Q: The target is elongation factor P: MKIAQELRAGSTIKIGNDPFVVLKAEYNKSGRNAAVVKFKMKNLISGNISDAVYKADDKMDDIKLDKVKAIYSYQNGDSYIFSNPETWEEIELKGEDLGDALNYLEEEMPLDVVYYESTAVAVELPTFVEREVTYTEPGLRGDTSGKVMKPARINTGFEVQVPLFVEQGEWIKIDTRTNEYVERVKK

The starting minibinder is: EPEIEVISNISNDQLRFIYPKEGKEGYEGVVNLKGGPEEIKESWEKMRDKIIKIMEDEEDESEEMEMIKEIVKEMLEKMEERVEEVVKENQ

Backbone model:
């Protein structure tokens, strides 16, 4: 059990019957120690994003989510199938539960499936992934600064901004939390 | 026992506002954004006016409640912007 001012981005709470994750928390204080916290939250069942306000001392029903190692297997219609790497039991999530993870999913990719009680509600990707640039326009030969960027497409169709020196067919490391190019990698 | 003071949601299909501490049952307002522009305006104005009335009649005089009332004003402004956007798209 926590109070509202103790929550941060990534904190998980129960409101009614639904699990929520805090996306942003903003603590607002007056001059007499009165305080409230503004939250932006995502309902992990519906996917809806809401703004909420608590008094700073309000009790929160904080919850634990379980993370289970899995691999991405395949897509079946609107469903995405993940497997336990030891038992091969299948775990189904819908595309709406995956959010930005869809930009990076690749068959046999390791990740964590996030559970609330017995329900899979989300996935958590590795922080970094390495992907081949499937399309990008040639850059200017003399620009080695890396400050000028261009779009590059990866196997999922997702576009990431890369320096002009990155060429089609090269492999790049991407930070899945920020969706940003990190560096070229040698394959 | 509701812990939350206020929650608001703006989606493609609706506006929602919840104040659980209004009376014994709480207040929940919903505006459907998929109707005609006049219906959307009337529904929004009704909800907005009710929320304003609820906040004006709130007996809690604490500094926290005054801060919450200011945040509610901001929530209402965002909802009105969304209504104006949707009404223009339907003209």
């Amino acid at each position: 059990m926590k109070i509202a001012q103790e929550l941060r981005a990534g904190s998980t709470i129960k409101i009614g019957n639904d699990p929520f994750v805090v996306l942003k928390a903003e603590y607002n204080k007056s001059g007499r120690n009165a305080a409230v916290v503004k939250f932006k939250m995502k309902n992990l069942i519906s996917g809806n994003i809401s703004d909420a306000v608590y008094k700073a001392d309000d009790k929160m029903d904080d919850i634990k989510l379980d993370k289970v190692k899995a691999i991405y297997s395949y897509q079946n219609g609107d469903s995405y199938i993940f497997s336990n790497p030891e038992t091969w039991e299948e775990i189904e999530l819908k595309g709406e539960d995956l959010g930005d993870a869809l930009n990076y999913l690749e068959e046999e990719m390791p990740l964590d499936v996030v559970y609330y009680e017995s329900t899979a509600v989300a996935v958590e990707l590795p922080t970094f992934v390495e992907r081949e640039v499937t399309y990008t326009e040639p850059g200017l030969r003399g620009d080695t600064s890396g400050k000028v960027m261009k779009p590059a497409r990866i196997n999922t169709g997702f576009e990431v901004q890369v320096p002009l020196f990155v060429e089609q067919g090269e492999w790049i490391k991407i930070d899945t939390r920020t969706n940003e190019y990190v560096e070229r990698v040698k394959k | 026992e509701p812990e939350i003071e206020v929650i608001s949601n703006i989606s493609n299909d609706q506006l929602r506002f919840i104040y659980p501490k209004e009376g014994k049952e709480g207040y929940e307002g919903v505006v459907n954004l998929k109707g005609g522009p006049e219906e959307i305006k009337e529904s929004w104005e009704k909800m907005r006016d009710k929320i304003i009335k609820i906040m004006e009649d709130e007996e809690d005089e604490s500094e926290e409640m005054e801060m919450i009332k200011e945040i509610v004003k901001e929530m209402l402004e965002k909802m009105e912007e969304r209504v104006e956007e949707v009404v223009k798209e339907n003209q």

A: The structures and binding effects described here are plausible, but they are computed rather than measured.

Q: The first round changes binder Glu3 to Asp and Asn9 to Thr. Glu3 rests on target Lys59 and hydrogen-bonds to its backbone; Asn9 bonds to the backbone of target Ile49. Would the binder bind better or worse?

A: Better, in the prediction, so this becomes the running best. Asp3 leaves Lys59 and sits near the like-charged target Asp58. Thr9 packs against target Asn48 and hydrogen-bonds to Ser50. Threonine suits a strand and may supply the gain, but the changes are not separated.

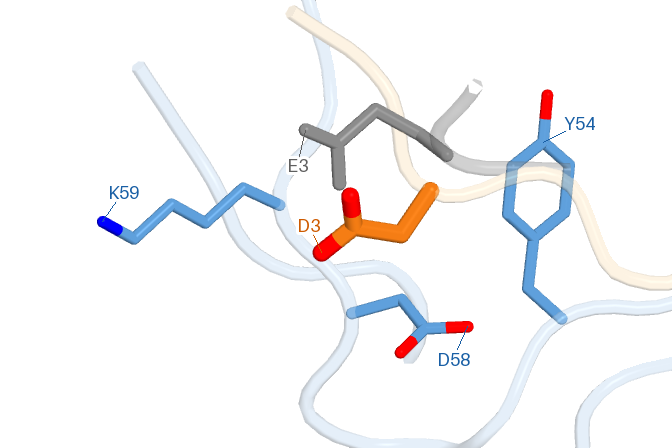
Binder Glu3 to Asp near target Tyr54, Asp58 and Lys59, with the old side chain gray, the new one orange and target residues blue. These views use one predicted model apiece and draw its polar contacts as dashes; the discussion ignores those that don't recur across predictions.

Q: Next come Ile4 to Phe, Val6 to Thr and Thr9 to Glu. Ile4 touches target Ile15 and Tyr54, Val6 pairs backbones with Val53, and Thr9 meets Asn48 and Ser50. Is this a gain-of-binding variant?

A: No, it is predicted to lose binding and is dropped. The new residues keep those contacts, though binder Glu63 loses a hydrogen bond to target Ser30. Possibly replacing branched Ile4 and Thr9 makes the strand less stable.

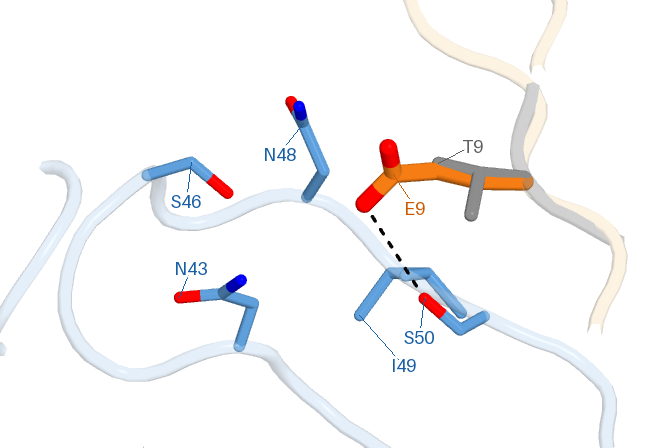
Binder Thr9 to Glu, with target Asn48, Ile49 and Ser50.

Q: Binder Glu1 grazes target Lys59, and Ile4 lies against Ile15 and Tyr54. Do Glu1 to Gly and Ile4 to Val strengthen or weaken the complex?

A: They strengthen the modelled complex, and both carry forward. Gly1 has no lasting contact, and Val4 keeps only target Tyr54. The contacts don't explain the gain.

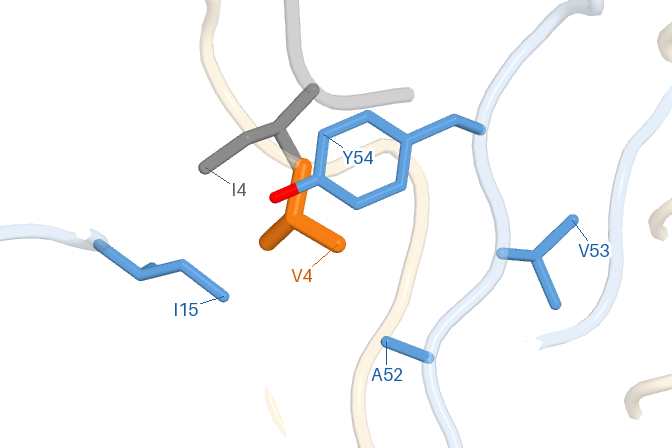
Binder Ile4 to Val, with target Ile15 and Tyr54.

Q: Binder Val4 touches target Tyr54, Glu5 pairs backbones with Val53 and lies along Tyr54 and Lys55, and Thr9 meets Asn48 and Ser50. Do Val4 to Phe, Glu5 to Arg and Thr9 to Glu tend to improve or spoil binding?

A: They tend to spoil predicted binding. Phe4 only brushes the target, Arg5 keeps just Tyr54, and Glu9 holds Ser50 but loses Asn48. The strand seems less well seated, although no single change can be blamed.

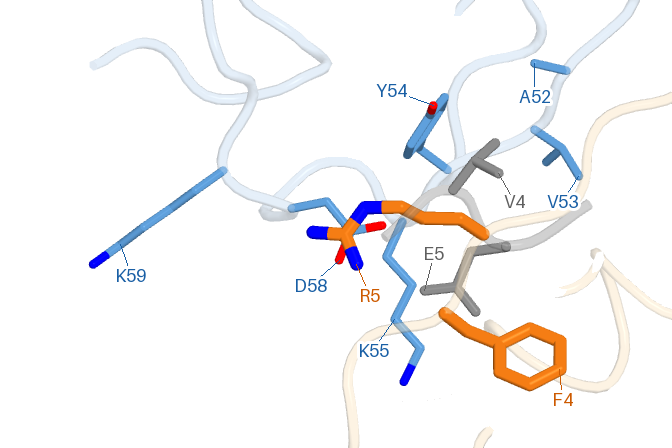
Binder Glu5 to Arg and Val4 to Phe, with target Val53, Tyr54 and Lys55.

Q: Binder Val6 pairs with and packs against target Val53. In the second helix, Glu64 lies against target Ala34, Val36 and Lys55, and Ile71 against Lys38 and Val53. Would Val6 to Ala, Glu64 to Leu and Ile71 to Val make the binder better?

A: Probably not; the prediction looks unchanged, and the running best stays. Ala6 retains the backbone pairing, Leu64 trades target Val36 for Ala35, and Val71 keeps its partners. Leucine may stand in for glutamate's carbon stem, suggesting that the charge at 64 is dispensable.

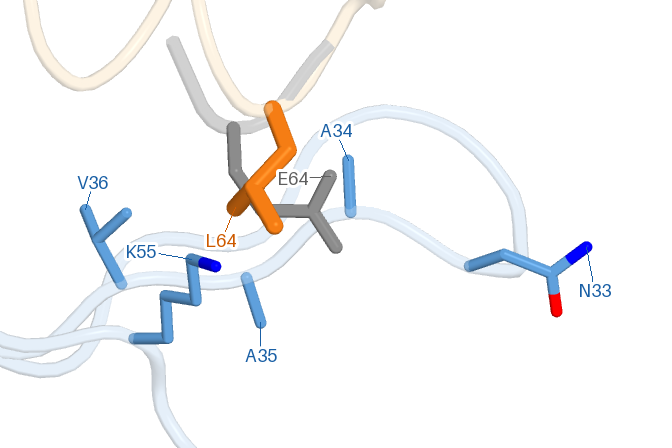
Binder Glu64 to Leu, with target Ala34, Ala35, Val36 and Lys55.

Q: Binder Asp3 skims target Tyr54 and Asp58, Glu64 covers Ala34, Val36 and Lys55, and Ile71 meets Lys38 and Val53. Can Asp3 to Val, Glu64 to Arg and Ile71 to Asp be regarded as beneficial?

A: No, they are predicted to be highly detrimental, with no reliable bound arrangement. Arg64 could repel target Lys55, and Asp71 would put a charge against nonpolar Val53.

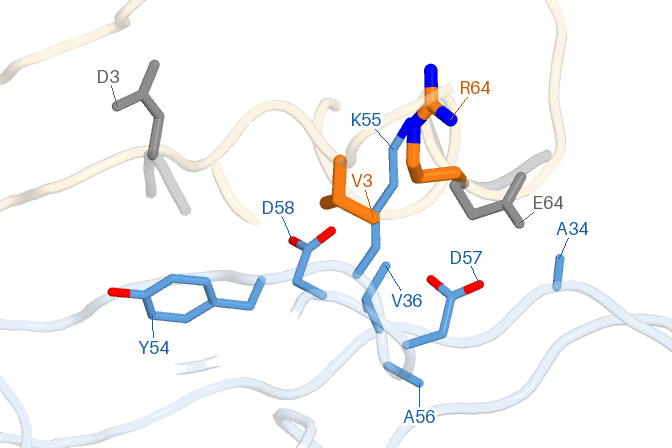
Binder Glu64 to Arg and Asp3 to Val laid onto the earlier pose, with target Val36, Lys55 and Asp58.

Q: Binder Asp3 lightly touches target Tyr54 and Asp58, Ile68 grazes Val36 and Val53, and Ile71 rests on Lys38 and Val53. Is binding better or worse after Asp3 to Glu, Ile68 to Arg and Ile71 to Phe?

A: Much worse, as computed. Phe71 adds target Asp51 and Ala52, but Glu3 holds nothing, Arg68 only skims Val53 and Lys55, and binder Glu5 loses its backbone pairing. A positive charge between valine and lysine is a plausible cause.

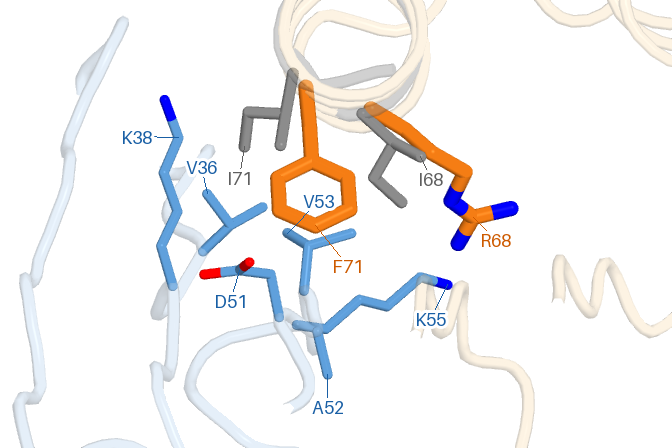
Binder Ile71 to Phe and Ile68 to Arg, with target Lys38, Val53 and Lys55.

Q: Binder Gly35, in a loop, and Ser43, in the first helix, make no steady target contact. Do Gly35 to Ala and Ser43 to Gly give a gain of binding?

A: No, predicted binding is neutral, and neither is kept. Both remain off the interface, which probably explains it.

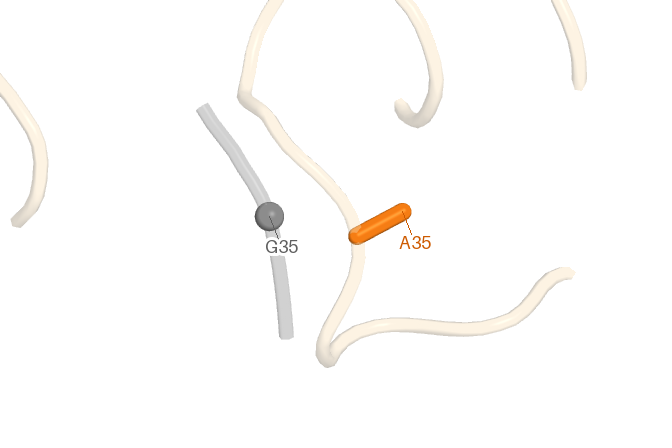
Binder Gly35 to Ala, with no target residue close enough to draw.

Q: Binder Met67 spreads over target Asn28 to Ser30 and Ala34 to Val36, while Ile71 touches Lys38 and Val53. Do Met67 to Ala and Ile71 to Phe strengthen or weaken the complex?

A: Neither, according to the prediction. Ala67 keeps only target Val36, while Phe71 extends to Asp51 and Ala52. The ring may offset the lost packing. Its tolerance here also points toward Arg68 or Glu3 as the earlier problem.

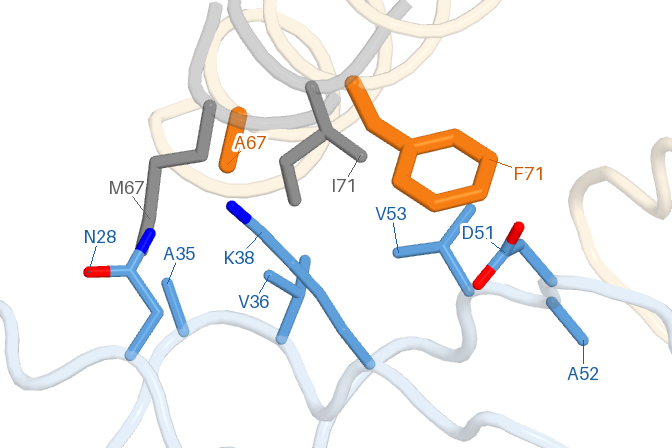
Binder Met67 to Ala and Ile71 to Phe, with target Val36, Lys38 and Val53.

Q: Binder Lys21 is near target Lys55, Glu63 touches Ala34, and Met67 covers the patch around Lys29 and Val36. Do Lys21 to Arg, Glu63 to Met and Met67 to Leu improve or spoil binding?

A: They seem to do neither in the model. Arg21 has no steady partner, Met63 keeps target Ala34, and Leu67 covers Lys29, Ser30, Ala35 and Val36. Similar nonpolar packing apparently suffices.

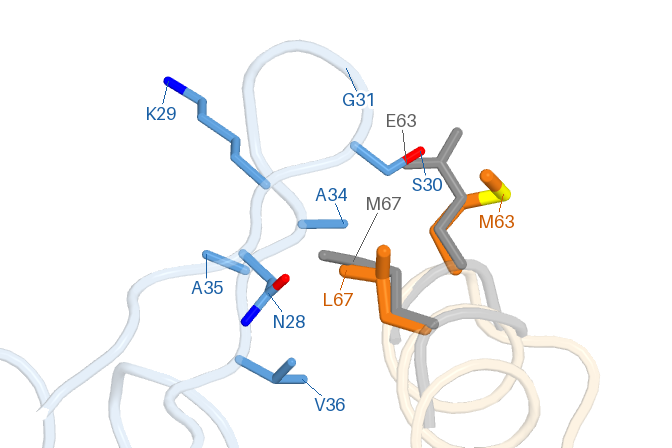
Binder Met67 to Leu and Glu63 to Met, with target Lys29, Ala34 and Val36.

Q: Binder Glu64 lies beside target Lys55, Met67 covers the Val36 patch, and Lys78 forms a salt bridge with Asp51. Would Glu64 to Lys, Met67 to Gln and Lys78 to Ala make the binder better?

A: Probably not; the prediction is far worse and gives no trustworthy placement. Another positive charge by target Lys55, a more polar residue at 67 and the removed bridge could all contribute.

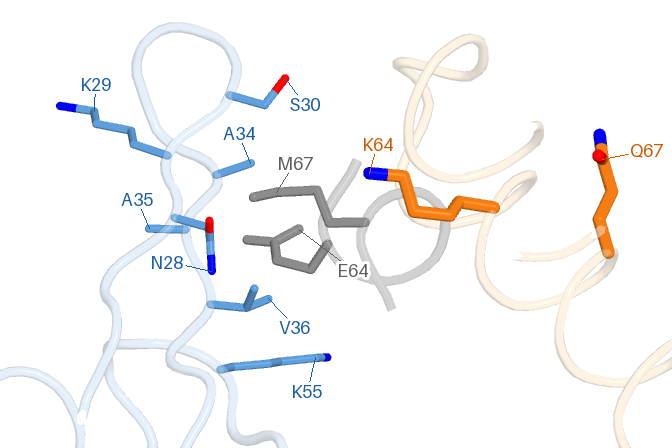
Binder Met67 to Gln and Glu64 to Lys laid onto the earlier pose, with target Lys29, Val36 and Lys55.

Q: Binder Ile7 rests on target Ser50 and Ala52, Thr9 on Asn48 and Ser50, and Met67 on the Val36 patch. Are Ile7 to Arg, Thr9 to Ser and Met67 to Ala beneficial?

A: No, they are computed to be detrimental. None of the new residues holds the target steadily, and binder Lys78 loses its bridge. Ala67 is tolerated alongside Phe71, so the loss may reflect that ring's absence or the poorer strand packing.

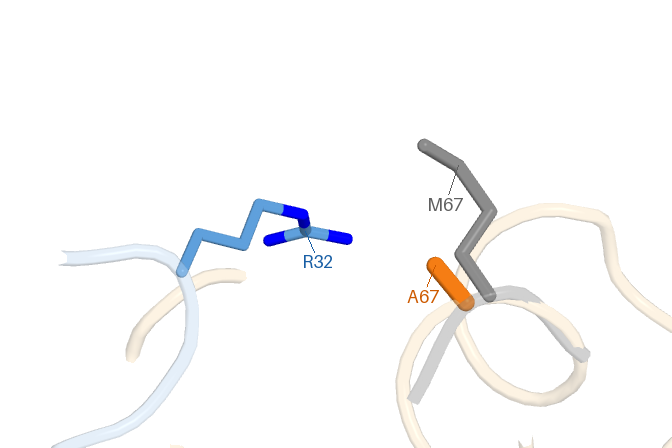
Binder Met67 to Ala, with the old binder laid onto the new pose near target Arg32.

Q: Binder Ser8 pairs backbones with target Asp51, and Glu74 forms a salt bridge with Lys38. Would binding be better or worse after Ser8 to Val and Glu74 to Asp?

A: Worse, the prediction says. Val8 preserves the pairing, but Asp74 loses target Lys38, perhaps because it is too short. Binder Ile71 also leaves Lys38, and binder Lys78 exchanges its Asp51 bridge for an unfavorable approach to that lysine.

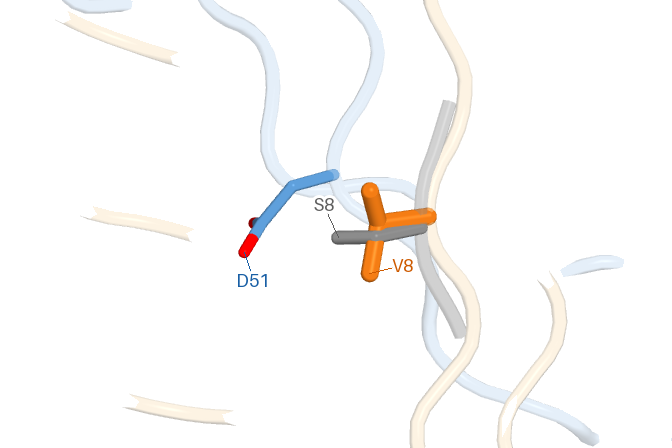
Binder Ser8 to Val, with target Asp51.

Q: Binder Glu63 and Glu64 both touch target Ala34, and Glu64 also reaches Val36 and Lys55. Is Glu63 to Arg with Glu64 to Ala a gain-of-binding variant?

A: No, the predicted loss is large, and the binder finds no dependable position. Alanine probably covers too little at 64, and Arg63 may be repelled by nearby target Arg32.

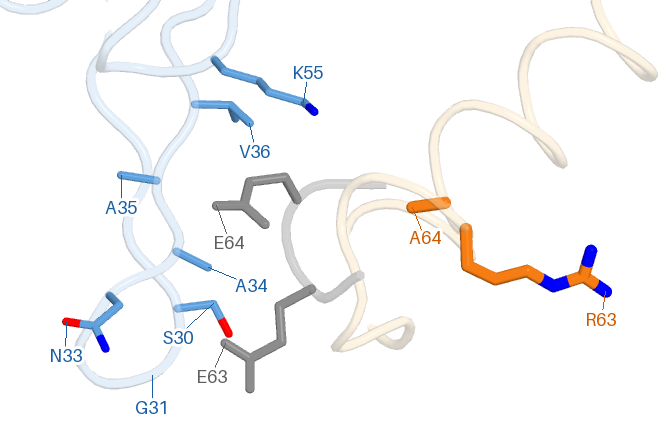
Binder Glu64 to Ala and Glu63 to Arg laid onto the earlier pose, with target Ala34, Val36 and Lys55.

Q: Binder Gly1 is free, Glu5 lies along target Val53, Tyr54 and Lys55, and Ile71 meets Lys38 and Val53. Do Gly1 to Glu, Glu5 to Met and Ile71 to Leu strengthen or weaken the complex?

A: They weaken the modelled complex. Met5 and Leu71 keep those partners, and Glu1 bonds to the backbone of target Gly16. However, binder Glu63 loses target Ala34 and binder Glu64 loses Val36, so the helix may sit less snugly.

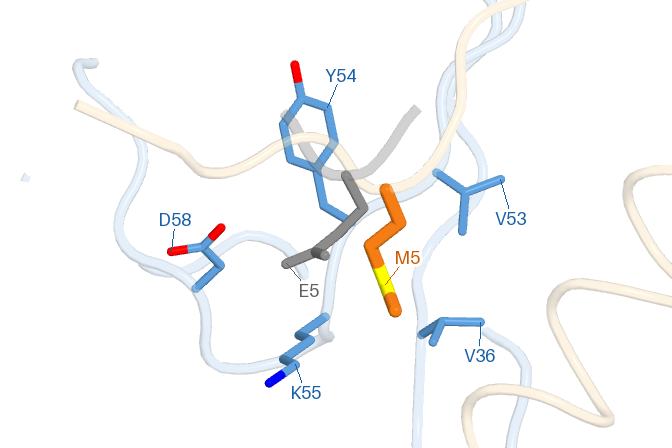
Binder Glu5 to Met, with target Val53, Tyr54 and Lys55.

Q: Binder Glu63 touches target Ala34, and Ile71 touches Lys38 and Val53. Do Glu63 to Asp and Ile71 to Leu improve or spoil binding?

A: Neither is expected. Asp63 only grazes Ala34, and Leu71 keeps isoleucine's partners. Leucine thus seems acceptable, making Glu1 or Met5 the likelier trouble in the previous round.

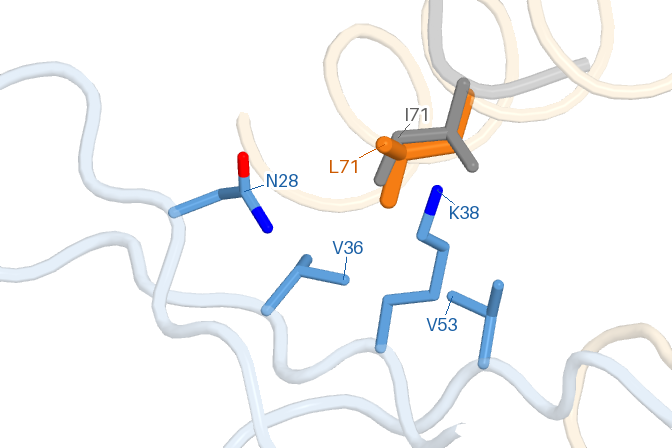
Binder Ile71 to Leu, with target Lys38 and Val53.

Q: Binder Pro20, in the second strand, and Ser43 and Asp57, in the first helix, have no lasting target contacts. Would Pro20 to Glu, Ser43 to Gly and Asp57 to Glu make the binder better?

A: Probably, yes; the prediction improves, making this the running best. The new residues stay off the interface, yet the binder's first residues shift. Pro2 settles on target Tyr54 and Asp58, and Asp3 bridges to Lys55, while Val4 leaves Tyr54 and Glu5 leaves Val53. The effect looks indirect, perhaps because removing proline relaxes the binder's sheet.

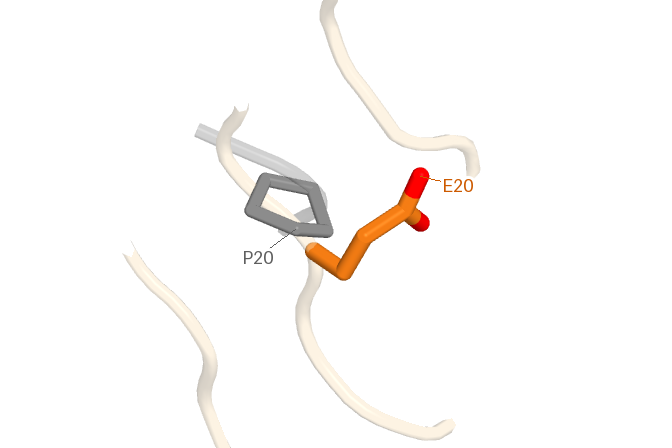
Binder Pro20 to Glu, with no target residue close enough to draw.

Q: Binder Asp60 forms a salt bridge with target Lys55, and Glu64 packs against Ala34, Val36 and Lys55. Can Asp60 to Trp and Glu64 to Asp be regarded as beneficial?

A: No, they are predicted to be very detrimental, and the binder docks differently. Trp60 has no steady contact, and Asp64 bridges to target Arg32 instead. Losing the Lys55 bridge while shortening residue 64 probably unseats the helix.

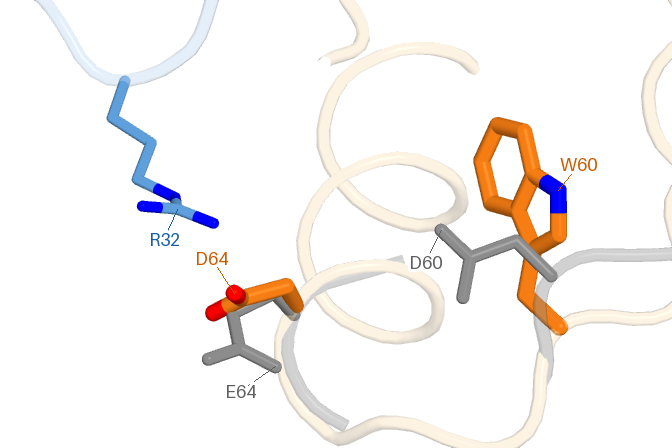
Binder Glu64 to Asp and Asp60 to Trp, with the old binder laid onto the new pose near target Arg32.

Q: Which design is best overall?

A: The one combining Glu1 to Gly, Glu3 to Asp, Ile4 to Val, Asn9 to Thr, Pro20 to Glu, Ser43 to Gly and Asp57 to Glu. It is predicted to bind far better than the start, with a confidently modelled interface: GPDVEVISTISNDQLRFIYEKEGKEGYEGVVNLKGGPEEIKEGWEKMRDKIIKIMEEEEDESEEMEMIKEIVKEMLEKMEERVEEVVKENQ

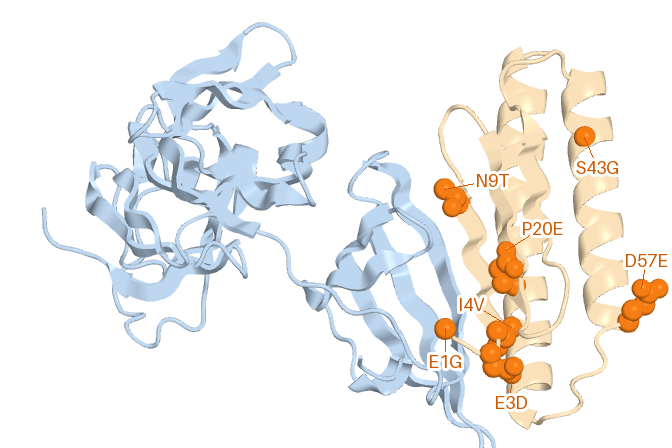
The final complex, with the target pale blue, the binder pale orange and side chains differing from the start as orange spheres.

Q: What does this target want from a binder?

A: The predictions favor a strand and a helix working together. In the strand, binder Val6 and Ser8 pair backbones with target Val53 and Asp51. Branched residues suit positions 4, 7 and 9: valine beside target Lys55, isoleucine against Ile15 and Met41, and threonine bonding to Ser50. Glu5 holds target Tyr54.

On the helix, they favor nonpolar residues at binder 67, 68 and 71, over target Val36 and Val53, with some freedom in size. Position 64 appears to need the bulk of glutamate or leucine. Complementary charges surround this core: binder Asp3 and Asp60 meet target Lys55, Glu74 meets Lys38, and Lys78 meets Asp51.

They disfavor variants with positive or short residues at 64, a charge at 68 or 71, a shortened Glu74, arginine at 5 or 7, or Phe4 with Glu9. These changes all come in combinations, so their individual effects remain inferences.